# Design review: a minibinder for ribosome-binding factor A

The target is ribosome-binding factor A from unclassified Elusimicrobiota.

Target sequence: MLPYKRSERIRKLLQEEISKILRDIKDPKLGFVTVTEVKISDDLSVSRVFYSVLGDEKERSDTGKVLSKATGYIRHCLSCSLELRKVPDIEFIYDDTAERAVRIYSLLDGIKDEEKTSRK

Starting binder: HEEEEEEESEEELREKEREMVRAYRRFRRAKSFEEKVEALSQFHLAFIQALRVVEEGNLIEAVRHFLLYPGTMEEMVREAREAREAEAQ

All structures and binding effects here are computed, not measured.

1. The R52M+E61L change is predicted to hurt binding badly relative to the parent, the best design so far, which is kept. Binder Arg52, in helix 2, hydrogen-bonds to target Thr36 and forms salt bridges with Glu37 and Asp95, while binder Glu61 only grazes the target. The mutant cannot be placed reliably. Removing a cation from an acidic patch is the likelier cause, though neither mutation is tested alone.

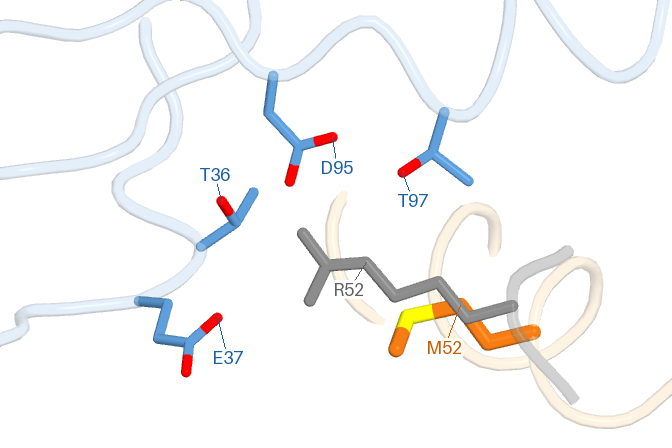
R52M near Thr36, Glu37, Asp95 and Thr97, with the old side chain gray, the new one orange and target residues blue. The close-ups each come from a single predicted structure, whose polar contacts are dashed; the text goes by what most predictions agree on, which may be fewer bonds.

2. Engineered into the parent, A80L tightens predicted binding and is carried forward. Neither alanine nor leucine at this helix 3 position holds a steady target contact here. Elsewhere, binder Leu51 gains target Thr97 and binder Val77 loses target Phe32. The larger side chain may settle the binder's own packing, but the contacts leave the gain unexplained.

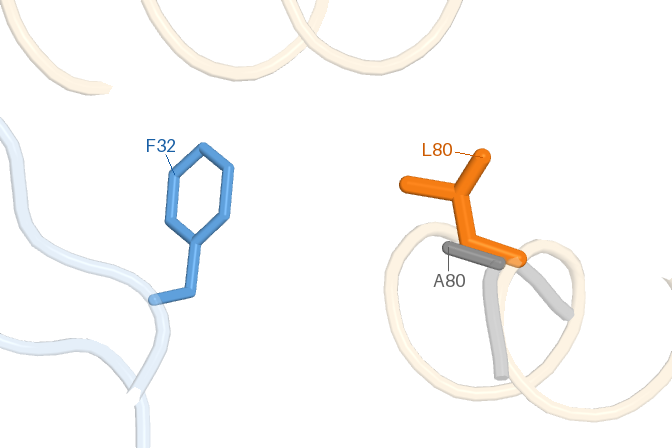
A80L and target Phe32.

3. In a phrase, the prediction for H44V is much worse, so the parent stays. Binder His44, in helix 2, hydrogen-bonds to target Thr34 and Ser52 and packs against them, Val53 and Leu54. Valine keeps only the packing on Thr34 and Leu54. These hydroxyl-bearing strands appear to need a polar partner with some reach.

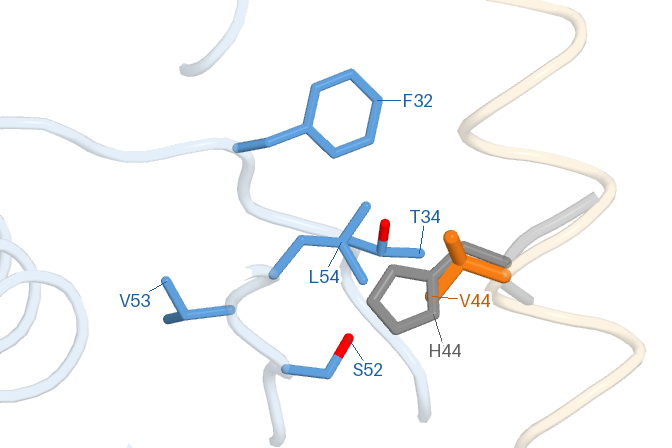
H44V with target Phe32, Thr34, Ser52, Val53 and Leu54.

4. What L45A+V63S produces is essentially unaltered predicted binding, and it is not adopted. Binder Leu45 rests on target Thr36, whereas alanine just brushes Thr34 and Val35. In helix 3, binder Val63 packs against target Ala101 and Tyr105, and serine instead hydrogen-bonds to Tyr105. Binder Ile60 and Phe66 also gain packing on that tyrosine as Arg64 loses it, so gains may offset losses.

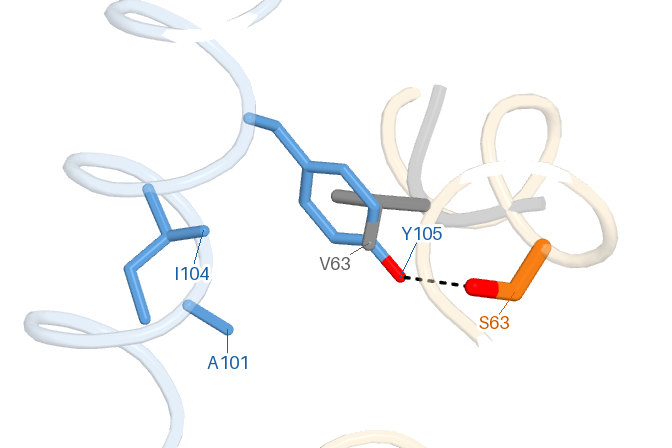
V63S with target Ala101, Ile104 and Tyr105.

5. The E38Q+I48L change is predicted to hurt binding severely and is dropped. Binder Glu38 packs against target Arg23, which glutamine hardly reaches. Binder Ile48 sits on target Thr36, Ser52 and Thr97, but leucine only skims them, and binder His44 loses its hydrogen bond to Ser52. Isoleucine's branching may fit this spot better, although the Glu38 mutation could share the blame.

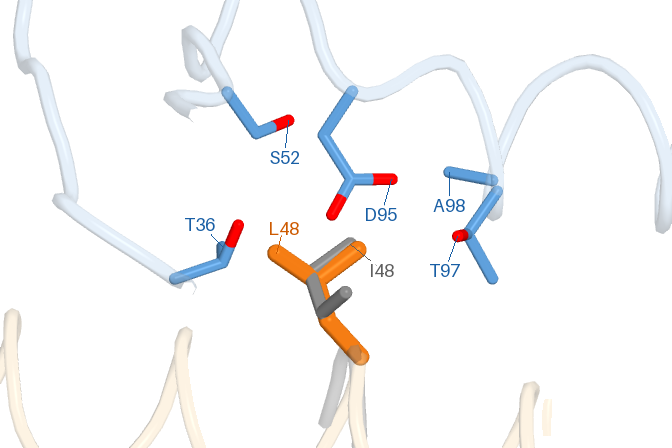
I48L with target Thr36, Ser52, Asp95, Thr97 and Ala98.

6. Introduced into the parent, R52K roughly preserves predicted binding, and arginine is retained. Lysine keeps the salt bridges to target Glu37 and Asp95 but gives up the Thr36 hydrogen bond and the packing on Glu37. Taken with mutant 1, this suggests that positive charge is what matters most here.

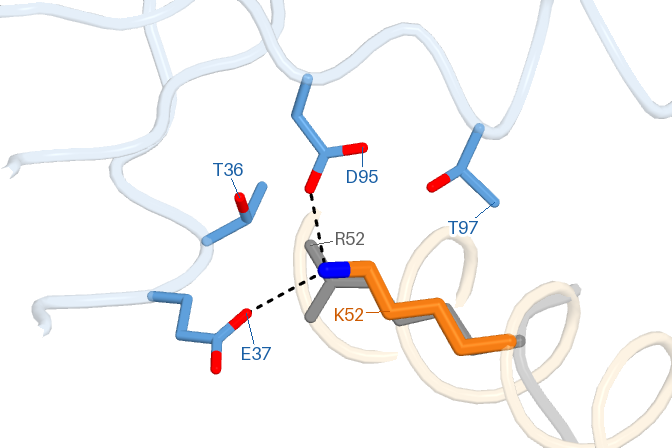
R52K with target Thr36, Glu37, Asp95 and Thr97.

7. Summed up briefly, F47S+L51F is predicted to be far worse, and the parent stands. Binder Phe47 only grazes target Ala98, and serine has no lasting contact. Binder Leu51 lies against Thr97, Ala98 and Ala101 on the target helix; phenylalanine loses Ala98, while binder Ile48 and Leu67 also shed contacts. The ring may be too bulky, though the two mutations are not separated.

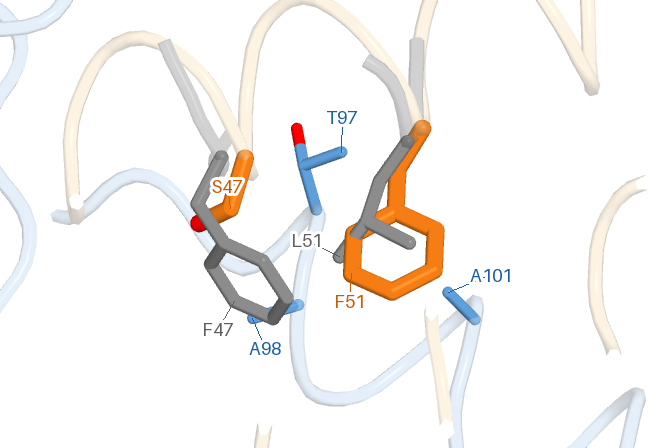
L51F and F47S with target Thr97, Ala98 and Ala101.

8. What E55D produces is weaker predicted binding, so Glu55 stays. This helix 2 glutamate forms a salt bridge with target Arg100, whereas aspartate makes no steady contact. The charge is the same, so the loss probably comes from a side chain one methylene too short.

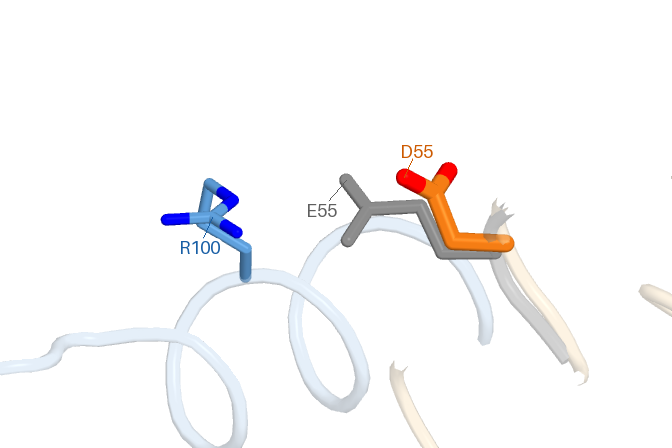
E55D and target Arg100.

9. The P70Q change is predicted to help binding and becomes part of the parent. Binder Pro70, in helix 3, has no stable target contact, and glutamine lightly touches target Ala98 and Val102. Such glancing contacts explain little. Replacing proline also restores a backbone NH, which may steady the helix.

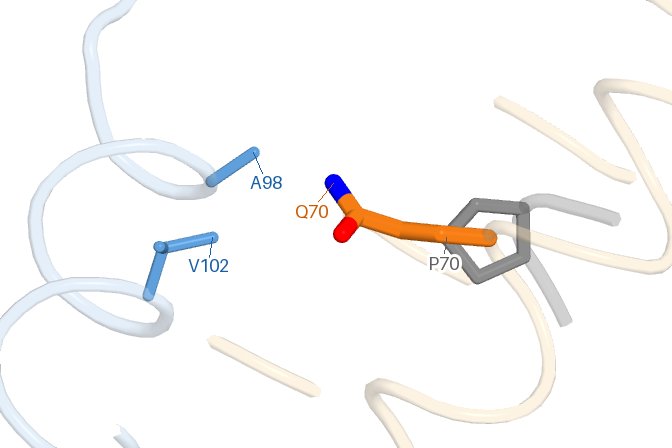
P70Q with target Ala98 and Val102.

10. Built into the parent, F47M+I60Y leaves predicted binding about level and is not kept. Methionine loses binder Phe47's faint contact with target Ala98. Binder Ile60 packs on target Leu108, while tyrosine packs on Ile104, a helical turn away. One hydrophobic contact seems to substitute for another.

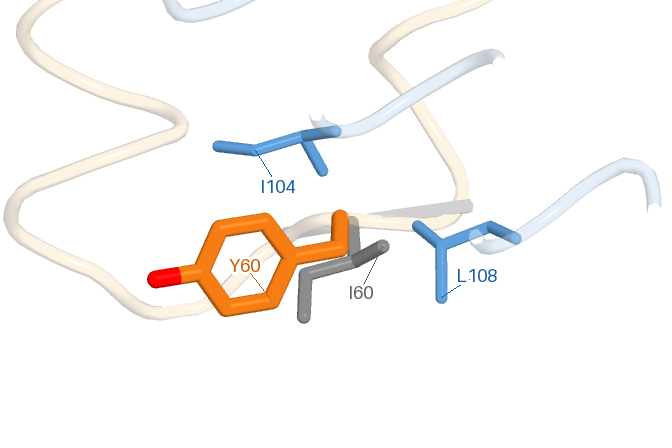
I60Y with target Ile104 and Leu108.

11. In a word, the prediction for L45I+Q70A is worse, and the parent is unchanged. Isoleucine shifts binder position 45 from target Thr36 to Thr34, and binder Arg52 loses its Thr36 hydrogen bond. Alanine at 70 gives up the light contacts with target Ala98 and Val102. Either mutation could be responsible; if it is Q70A, glutamine offers more than the removal of proline.

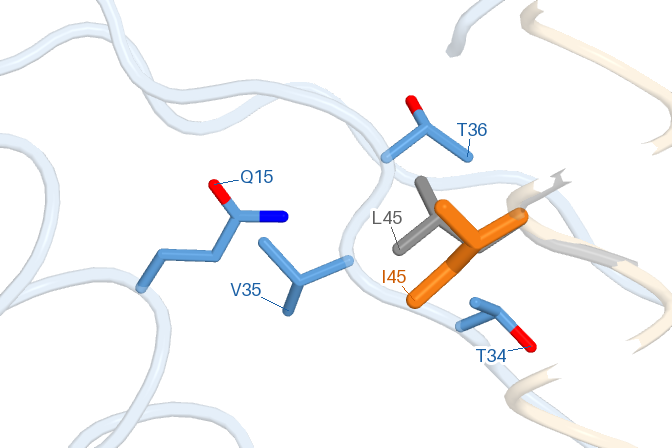
L45I with target Gln15, Thr34, Val35 and Thr36.

12. What E38K+E74A produces is tighter predicted binding, and both mutations are carried forward. Binder Glu38 barely reaches target Arg23 in this parent. Lysine packs against it but brings two positive charges together, which would normally be unfavorable. Binder position 74 has no steady target contact before or after. The contacts do not clearly explain the gain, and neither mutation can take sole credit.

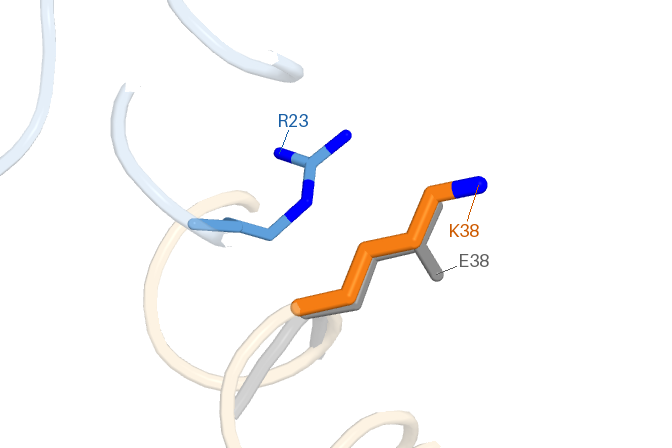
E38K and target Arg23.

13. The V63S+R64L change is predicted to hurt binding and is set aside. Binder Val63 packs on target Tyr105, and this time serine holds no contact. Binder Arg64 both packs on and hydrogen-bonds to Tyr105; leucine keeps only the packing, though it removes a positive charge near target Lys112. Since V63S is tolerated in mutant 4, the lost Arg64 hydrogen bond is suspect, but serine's own bonding to Tyr105 is missing here too.

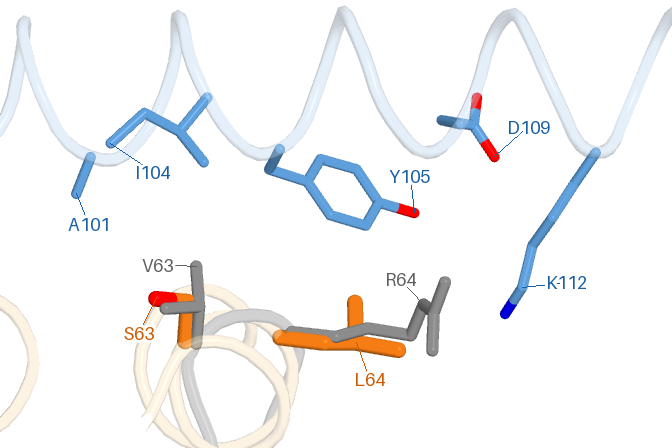
R64L and V63S with target Ala101, Ile104, Tyr105, Asp109 and Lys112.

14. Placed in the parent, F47Q largely preserves predicted binding and is not adopted. The faint contact with target Ala98 disappears, and target Thr97 exchanges binder Leu51 for Arg52 as a packing partner. The ring at 47 appears dispensable, which points toward L51F as the larger problem in mutant 7.

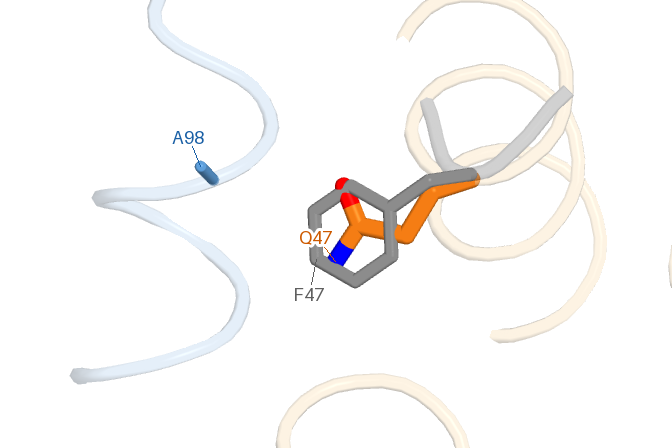
F47Q and target Ala98.

15. The short verdict on Q42D is neutral for predicted binding, so Gln42 remains. Neither residue at this helix 2 position engages the target steadily. Binder Ser41 gains a hydrogen bond to target Thr34, and binder Lys38 no longer has its charge close to target Arg23, without evident benefit.

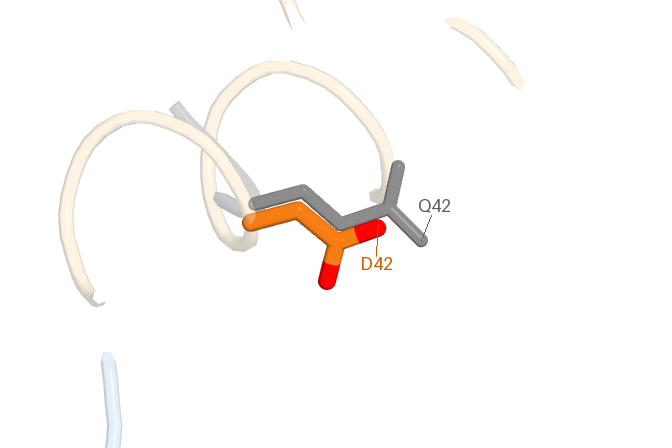
Q42D, with no target residue near enough to draw.

16. What H44S produces is far weaker predicted binding, and His44 is kept. With serine in place of the histidine that bridges target Thr34 and Ser52, no reliable binding arrangement emerges. Serine can hydrogen-bond but is probably too short. Together with H44V, this suggests that neither a small polar nor a small hydrophobic side chain can replace the ring.

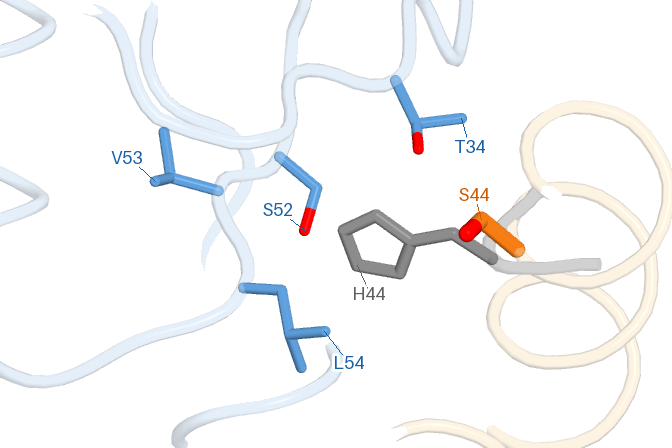
H44S with target Thr34, Ser52, Val53 and Leu54.

17. The S41T+L68S change is predicted to be about neutral and is not taken up. Binder Ser41 brushes target Val33 and Thr34, and threonine packs on Thr34, plausibly through its extra methyl. Binder position 68 has no steady contact either way. Binder Val37 gains target Arg23 and Phe32, while binder Arg52 loses its bond to target Thr36, perhaps an even trade.

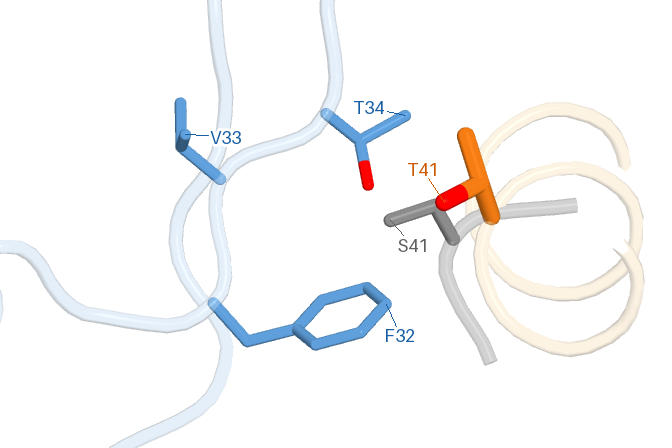
S41T with target Phe32, Val33 and Thr34.

The best design is mutant 12, which carries E38K+P70Q+E74A+A80L. It is predicted to bind far better than the starting binder, with a confidently modelled interface in which binder Leu80 now packs on target Phe32.

Final binder: HEEEEEEESEEELREKEREMVRAYRRFRRAKSFEEKVKALSQFHLAFIQALRVVEEGNLIEAVRHFLLYQGTMAEMVRELREAREAEAQ

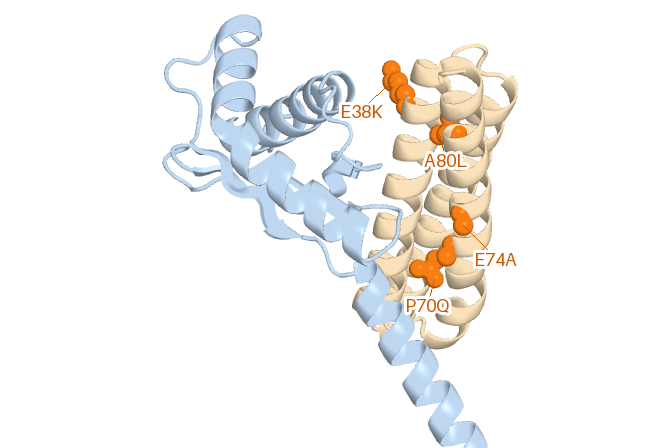
The final complex, with the target pale blue, the binder pale orange and side chains that differ from the start as orange spheres.

The predictions favor a binder that covers both the target's strands and the helix bearing Tyr105. On binder helix 2, they favor histidine at 44 for target Thr34 and Ser52, arginine or lysine at 52 for Glu37 and Asp95, and the full reach of glutamate at 55 for Arg100. Ile48 and Leu51 appear to supply closely fitted aliphatic packing around target Thr97, although the evidence comes from double mutants.

On helix 3, the favored design surrounds target Tyr105 with Val63, Leu67 and a hydrogen-bonding Arg64, with a hydrophobic residue at 60 alongside. Binder Leu40, Met73, Val77 and Leu80 cover the target's Phe32 and Leu54, and Arg81 pairs with target Glu59; of these five, only position 80 is varied. The gains come from peripheral positions: leucine at 80, glutamine at 70, and Lys38 together with Ala74. Positions 42 and 47 look permissive, as do 41 and 68 in the one pairing tried.

The predictions argue against shrinking His44 or shortening Glu55. Less certainly, they also disfavor removing the charge at 52, leucine at 48, an aromatic ring at 51, and giving up the contacts with target Tyr105 from 63 and 64 together.